# Fitting an antibody to a bacterial DUF2442 protein

The surface this antibody covers is made largely of loops and short helices, with a proline and a phenylalanine exposed among acidic side chains. It belongs to a bacterial DUF2442 domain-containing protein. Every structure and binding effect described here comes from computation, not experiment.

Target sequence: MNPRVKKVEPLPDYRLFLEFTNDKQGVYDCGPLLDFGVFRELKDKSYFGRVRALDGAVAWPHEQDICPDTLYLDSTKQTEPAQIHIPEGGPPMRHGSTDSGKP

Starting antibody Fv: VH: QVQLQQSGPRLVRPSQTLSLTCAISGDSITKKYAYWSWIRQSPSRGLEWLGRTLVPPLPLNDYAVSVKSRITVNPDTSRNQFTLQLNSVTPEDTALYYCARGWKPSPGQPSYFDYWGQGTLVTVSS VL: QSALTQPASVSGSPGQSITISCTGTSSDVGGLEGVSWYQQHPDKAPKVLLYEVSERASGVSSRFSGSKSGNTASLTISGLQAEDQADYHCSSFDSNGHYVFGGGTKLTVL

The predicted pose of the binder on its target:
Amino acid sequence: MNPRVKKVEPLPDYRLFLEFTNDKQGVYDCGPLLDFGVFRELKDKSYFGRVRALDGAVAWPHEQDICPDTLYLDSTKQTEPAQIHIPEGGPPMRHGSTDSGKP
Amino acid sequence: QVQLQQSGPRLVRPSQTLSLTCAISGDSITKKYAYWSWIRQSPSRGLEWLGRTLVPPLPLNDYAVSVKSRITVNPDTSRNQFTLQLNSVTPEDTALYYCARGWKPSPGQPSYFDYWGQGTLVTVSS
Amino acid sequence: QSALTQPASVSGSPGQSITISCTGTSSDVGGLEGVSWYQQHPDKAPKVLLYEVSERASGVSSRFSGSKSGNTASLTISGLQAEDQADYHCSSFDSNGHYVFGGGTKLTVL
Repeated sequence: MNPRVKKVEPLPDYRLFLEFTNDKQGVYDCGPLLDFGVFRELKDKSYFGRVRALDGAVAWPHEQDICPDTLYLDSTKQTEPAQIHIPEGGPPMRHGSTDSGKP
Repeated sequence: QVQLQQSGPRLVRPSQTLSLTCAISGDSITKKYAYWSWIRQSPSRGLEWLGRTLVPPLPLNDYAVSVKSRITVNPDTSRNQFTLQLNSVTPEDTALYYCARGWKPSPGQPSYFDYWGQGTLVTVSS
Repeated sequence: QSALTQPASVSGSPGQSITISCTGTSSDVGGLEGVSWYQQHPDKAPKVLLYEVSERASGVSSRFSGSKSGNTASLTISGLQAEDQADYHCSSFDSNGHYVFGGGTKLTVL
């Protein structure tokens, strides 16, 4: 069973800061989801900011949710909890640009 | 250079399943902000988008209402390809089928089709 | 009939400018979100010219330009050349976020 989300904070460029029950921290990029179904409403930045942790997942007021396994497996993890992560909001990087944190 | 190479049968009988494959080279099916679509073209309907798959972070599929009950788009990350399955075909499904990459320039912007396969003419006939 | 209406054909002489329209005819597509334009030569796959109304795709000549006013997007080809003879398709999105294509316009260079 993958760790669950215990904290979520919205970040610029449709990203989420996550803290998991195993104390790992990660960044989840919602950008790819924004064209699909109910997630299209998240394009409104004010509404995006209303995300909350709920039952180990994240959810928005109109019942958009992202399951815990997706959040854990697909977030970019960091191993230095005191470090404020610089977001990857710029152009795509050559190496898949998924690992911006330092181990 | 990104290239999309299509394969599959060109003749399908009514009521059977149309199956096509799109092999990707020069890019990964898991490329962030890339969506992988099937589009068909016929004289009566012009270009018609059928559906797409997004592989990372979690496979998501989205299908045109007109075919939603009959279509499946399946990614295969190990072979870097994706397939179209269209069930219960009729002669109205006769068309030139394309696969295409939908590229999303930024998180808030809609995608556009920047790479296309060569096209496969599929005839549905007895 | 597509929810995006294009003229069936247009024509022009070498060196002239021509414009192809793409009009959203329903509330579903009338806002013309994310308009793209594709050029298609006979027996070839479409090739993107413009996206987001007016942004040129990589390698596309500055002779191709785009604009939008109200519920109509326009593709303008200046300095018309023989190789511009092709079909041109616009696309946008419906209220479900699904792609919609116009019926296409056949450009003849006289």

Residues are numbered sequentially along each chain, not by an antibody convention.

## The loops facing target Asp29 to Arg40

What does light-chain S95M, in CDR-L3, do to the starting design? It is computed to be unfavorable. Light-chain Ser95 hydrogen-bonds to target Arg40 through its backbone, which methionine could also do in principle. The longer side chain may not fit, but the mutant cannot be placed reliably enough to tell.

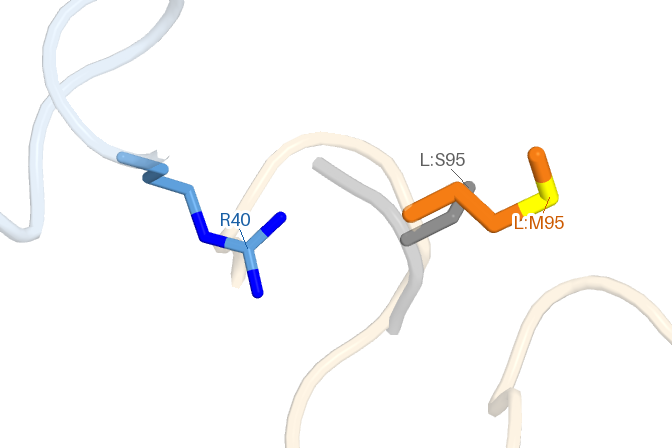
Light-chain S95M is shown near target Arg40, with the old side chain gray, the new one orange and the target blue. In every panel, a dashed line is a polar contact in that particular model; some don't hold up in repeat predictions, and the text doesn't count them.

How does heavy-chain Y33S/L60D/K104E fare, with one change in each CDR? It is expected to reduce affinity sharply. Originally, the tyrosine hydrogen-bonds to target Asp29, the leucine rests on target Phe36, and the lysine pairs with target Asp35. The mutant's pose is uncertain, but removing a ring while bringing two carboxylates toward an acidic surface plausibly costs both packing and attraction.

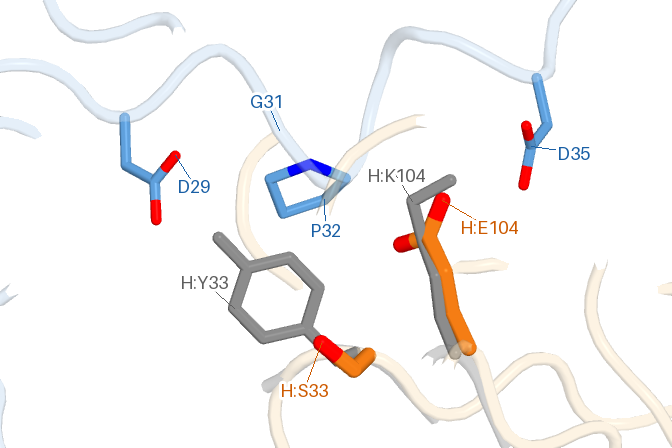
Heavy-chain Y33S/K104E is overlaid on the earlier pose beside target Asp29, Gly31, Pro32 and Asp35.

What about larger side chains, heavy-chain Y33W/P57Y with light-chain S95R? This mutant is far inferior by the score. Heavy-chain Tyr33 lies against target Gly31 and Pro32, and heavy-chain Pro57 against target Tyr28 and Asp74. Bigger rings may crowd these sites, although no dependable structure emerges and no single change can be blamed.

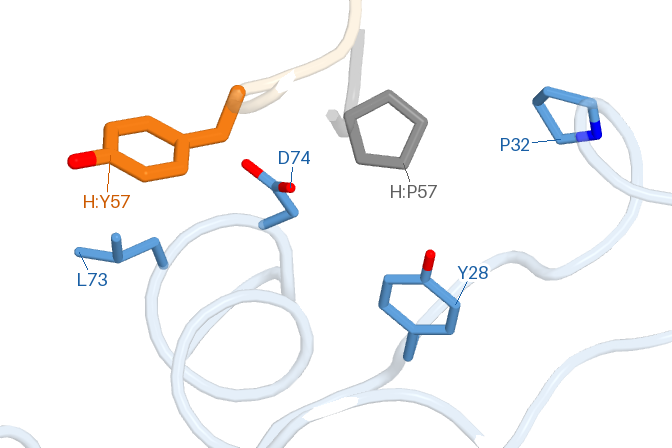
Heavy-chain P57Y is overlaid on the earlier pose among target Tyr28, Pro32, Leu73 and Asp74.

And heavy-chain K32S alone, in CDR-H1? It is computed to be strongly unfavorable. In the starting pose, the lysine touches target Pro32 and forms a salt bridge with target Asp29. Short, neutral serine cannot supply that charge pair, which may explain why the model finds no convincing placement.

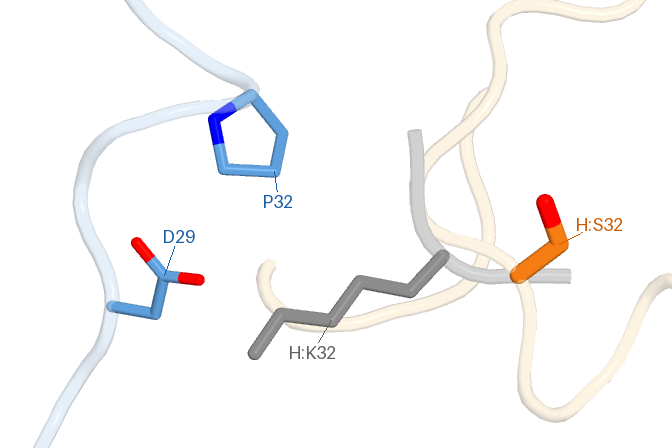
Heavy-chain K32S appears beside target Asp29 and Pro32.

What follows from heavy-chain Y33M/R52W with light-chain S95K? A large drop in affinity is expected. Heavy-chain Arg52, in CDR-H2, hydrogen-bonds to the backbone of target Asp35 and leans on target Phe36. Tryptophan probably cannot copy that geometry, and methionine lacks tyrosine's hydroxyl, but the new contacts are unresolved.

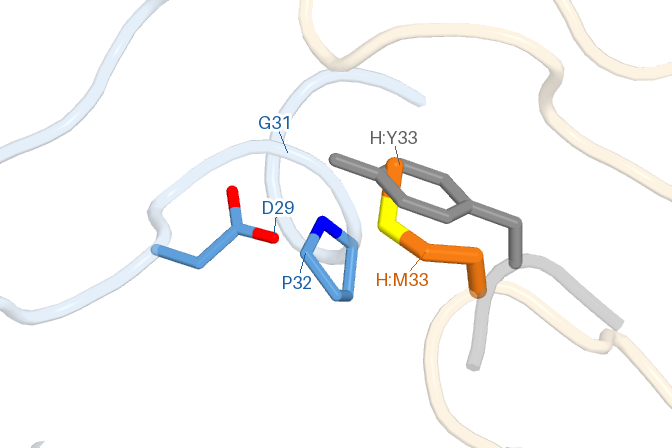
Heavy-chain Y33M is drawn with target Asp29, Gly31 and Pro32.

## CDR-H2 and CDR-L3

Does heavy-chain P56F suit CDR-H2? By the score, it is far inferior to the starting design. The proline only grazes target Pro32, so its contacts do not explain the loss. A bulky aromatic ring might disturb the loop, though there is no trustworthy pose to check.

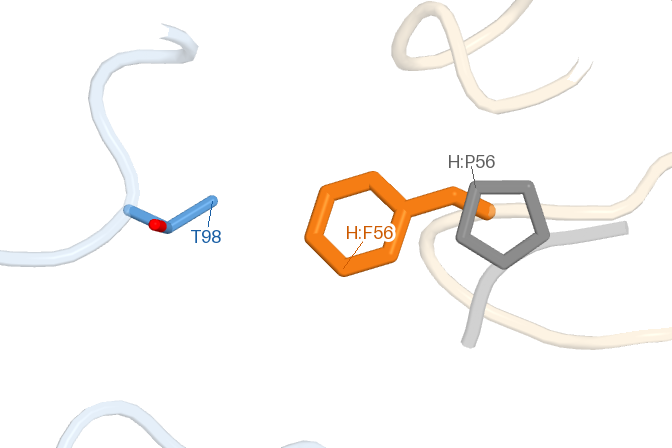
Heavy-chain P56F is overlaid on the earlier pose near target Thr98.

How about heavy-chain R52Y with light-chain G97A? The pair is computed to be very unfavorable. Tyrosine may miss the arginine's bond to the target Asp35 backbone, while alanine restricts a glycine position that just brushes target Arg40. Both explanations are tentative, since the mutant's placement is unclear.

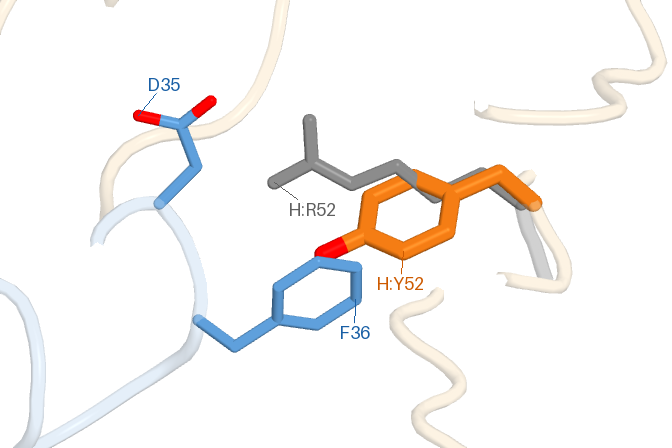
Heavy-chain R52Y is overlaid on the earlier pose beside target Asp35 and Phe36.

What does a negative charge do in CDR-L3, through light-chain N96D? It is expected to reduce affinity. The asparagine makes only glancing contact with target Arg40. Aspartate might seem a natural partner for that arginine, but no reliable pose supports a salt bridge or explains the loss.

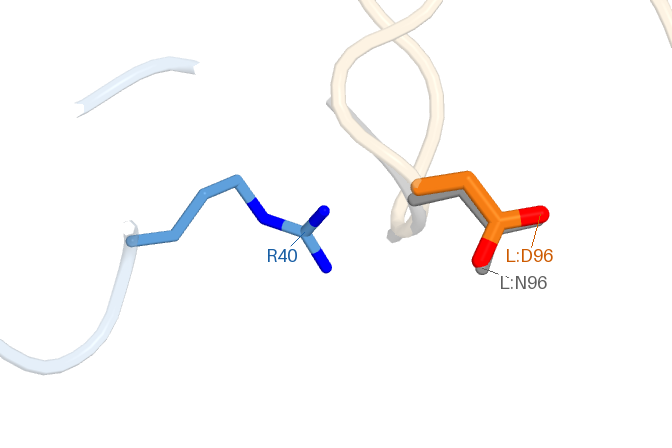
Light-chain N96D is shown near target Arg40.

Where does heavy-chain R52K/L60Y with light-chain G97T land? It is far inferior by the score, with no settled pose. Both original heavy-chain residues touch target Phe36. Lysine keeps the charge but loses arginine's flat, hydrogen-bonding end, and the other two changes add bulk, so any of them could spoil the fit.

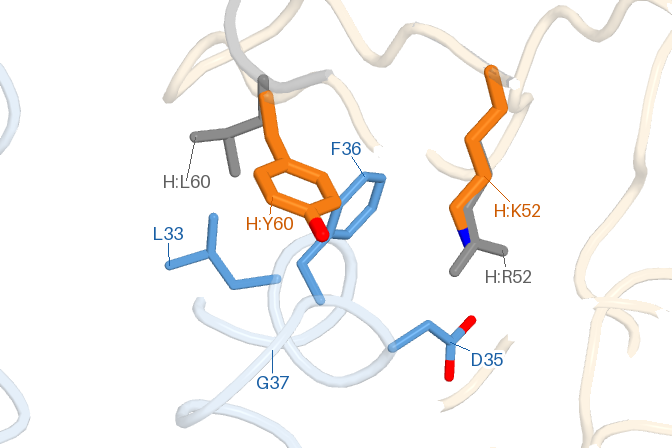
Heavy-chain R52K/L60Y is overlaid on the earlier pose near target Leu33, Asp35, Phe36 and Gly37.

What is the effect of trimming one carbon, with heavy-chain L54V? It is computed to be strongly unfavorable, so the starting design remains the best so far. The leucine spans target Pro32 and Phe36. Valine is shorter and branches nearer the backbone, so it probably cannot reach both, though its own contacts are uncertain.

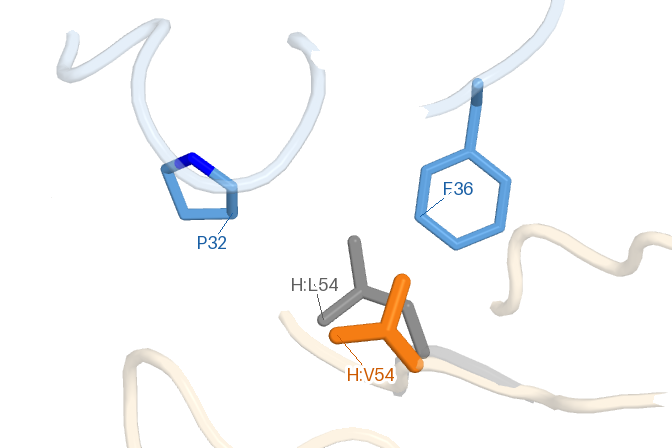
Heavy-chain L54V is overlaid on the earlier pose beside target Pro32 and Phe36.

## From target Pro32 to the Asp74 helix

What happens with heavy-chain Y35F/P57M, in CDR-H1 and CDR-H2? It is expected to enhance affinity and becomes the best design so far. Phenylalanine gives up the tyrosine's hydrogen bonds to target Asp35 and the Pro32 backbone, and sits against target Pro32 and Phe36. Methionine trades the proline's packing for contact with target Leu73 and a backbone hydrogen bond to target Asp74.

The pose shifts, bringing heavy-chain Lys104 against target Pro32 and Asp35. Better nonpolar packing may outweigh the lost bonds, but neither change is tested alone.

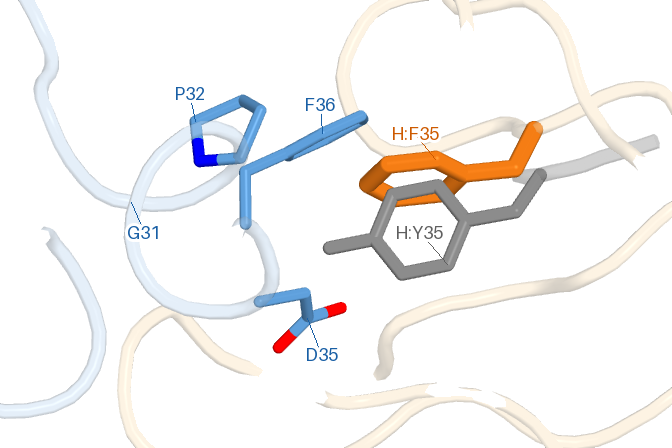
Heavy-chain Y35F is drawn with target Gly31, Pro32, Asp35 and Phe36.

With both changes carried forward, how does heavy-chain K32H compare? It is inferior by the score and is dropped. Histidine still touches target Asp29, but a hydrogen bond replaces the salt bridge. Being mostly neutral, it probably attracts the carboxylate less in this pose.

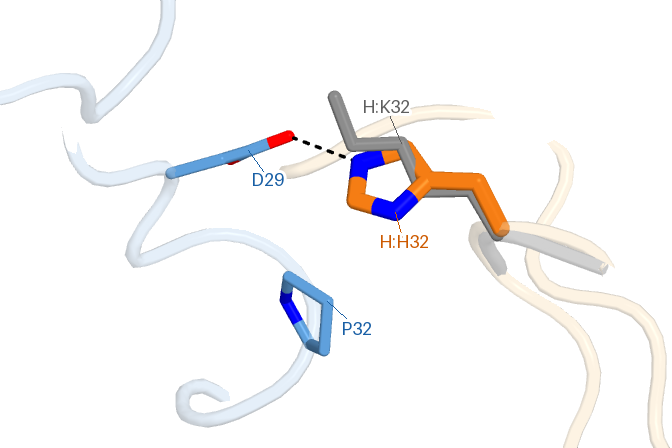
Heavy-chain K32H appears near target Asp29 and Pro32, with the old binder overlaid on the new pose.

## CDR-H3 and the edges of the site

Does heavy-chain W103L, in CDR-H3, make a difference? It is computed to be unfavorable. Neither side chain contacts the target consistently, yet the backbone bond from heavy-chain Met57 to target Asp74 disappears. The tryptophan may support the binding loops indirectly, and it stays.

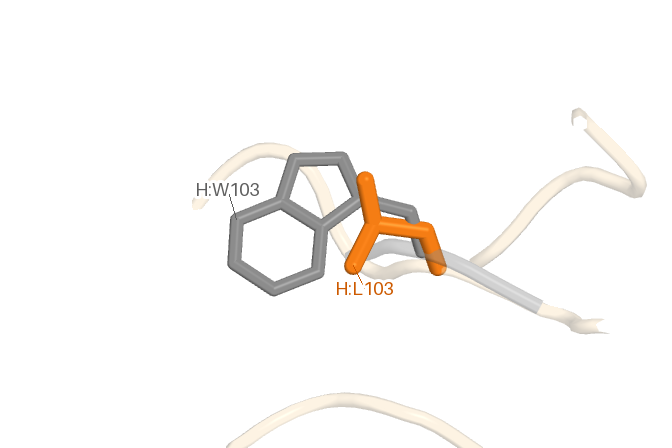
Heavy-chain W103L is shown with no target residue close enough to draw.

What of heavy-chain L58I/S111D with light-chain E33H? This mutant is expected to reduce affinity and is set aside. The leucine touches target Asp69, Thr70 and Leu73, whereas isoleucine keeps only Leu73. The new aspartate puts a negative charge near target Asp35, which the serine hardly met, and heavy-chain Lys104 loses its packing there. Histidine forfeits the glutamate's salt bridges to target Arg40 and Lys43. Each change could contribute.

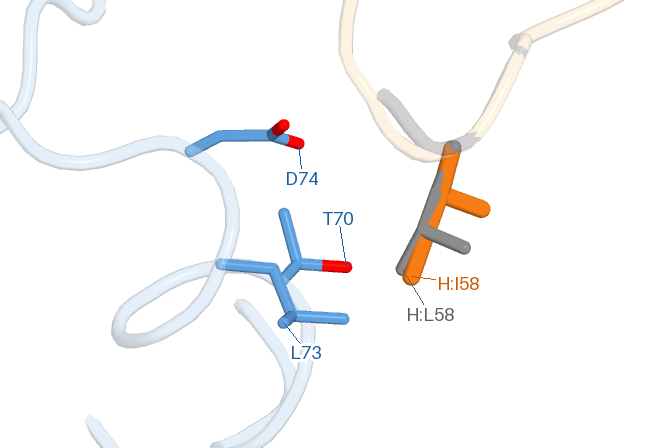
Heavy-chain L58I appears near target Thr70, Leu73 and Asp74, with the old binder overlaid on the new pose.

How does CDR-H3 take to heavy-chain G108T? The change is computed to be favorable and joins the best design so far. Glycine scarcely reaches target Tyr14, while threonine rests against it. The pose shifts, and heavy-chain Pro107 gains contact with target Gly31. The added side chain seems to fill unused space.

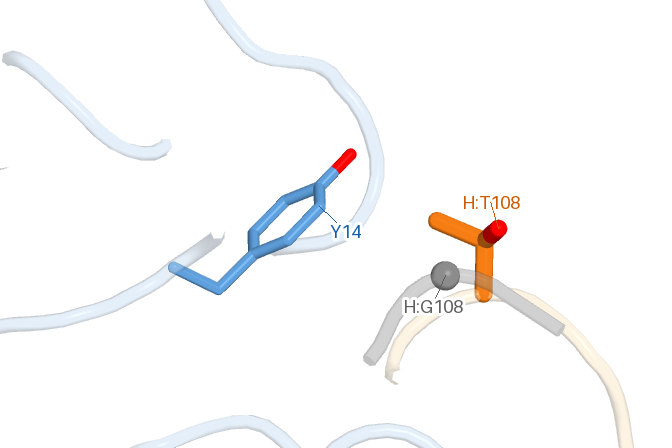
Heavy-chain G108T is shown beside target Tyr14.

What does heavy-chain K32S/P56R/M57P do on that background? It is far superior by the score and is kept. Serine gives up the salt bridge to target Asp29 and touches target Asp99. Arginine forms a salt bridge with target Asp74, where proline only packed. The restored heavy-chain Pro57 leaves target Leu73 and Asp74 for target Tyr28, Pro32 and Leu33, with a backbone hydrogen bond to Tyr28.

As the pose shifts, heavy-chain Lys31 also bonds to the backbone of target Lys102. K32S alone is computed to be very costly in the starting design, so the new arrangement presumably compensates for the missing lysine.

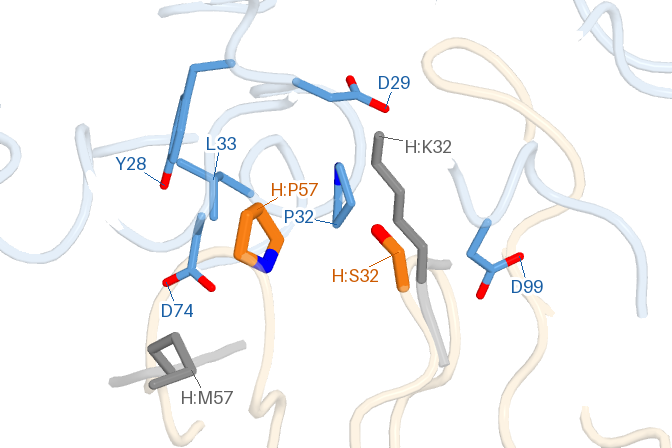
Heavy-chain K32S/M57P appears with target Tyr28, Asp29, Pro32, Leu33, Asp74 and Asp99, with the old binder overlaid on the new pose.

## The whole interface

The best design overall carries heavy-chain K32S/Y35F/P56R/G108T and an unchanged light chain. Its interface is confidently modelled, and it is far superior to the start by the score.

Final sequence: VH: QVQLQQSGPRLVRPSQTLSLTCAISGDSITKSYAFWSWIRQSPSRGLEWLGRTLVRPLPLNDYAVSVKSRITVNPDTSRNQFTLQLNSVTPEDTALYYCARGWKPSPTQPSYFDYWGQGTLVTVSS VL: QSALTQPASVSGSPGQSITISCTGTSSDVGGLEGVSWYQQHPDKAPKVLLYEVSERASGVSSRFSGSKSGNTASLTISGLQAEDQADYHCSSFDSNGHYVFGGGTKLTVL

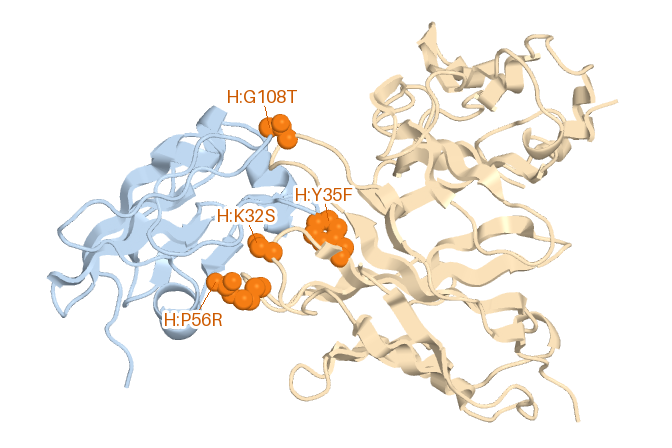
The final complex shows the target in pale blue, the binder in pale orange and the side chains that differ from the start as orange spheres.

The predictions favor a close nonpolar fit around target Pro32 and Phe36, supplied by heavy-chain Tyr33, Phe35, Leu54, Pro57 and Leu60. Heavy-chain Leu58 extends it toward target Leu33, Phe39 and Thr70, and a small side chain, heavy-chain Thr108, meets target Tyr14. Heavy-chain Trp103 lies against the target's C-terminal tail.

Around this core, they favor hydrogen-bond donors and positive charges facing the target's aspartates: heavy-chain Tyr33 for target Asp29, heavy-chain Arg52 and Lys104 for target Asp35, and heavy-chain Arg56 for target Asp74. Several of these preferences rest on combined changes and are therefore less certain.

The predictions argue against shortening heavy-chain Leu54, shrinking heavy-chain Trp103, placing acids near target Asp35, putting aromatic rings at heavy-chain positions 56 and 57, or enlarging light-chain Ser95. They allow the salt bridge to target Asp29 to be given up only where other contacts are gained alongside.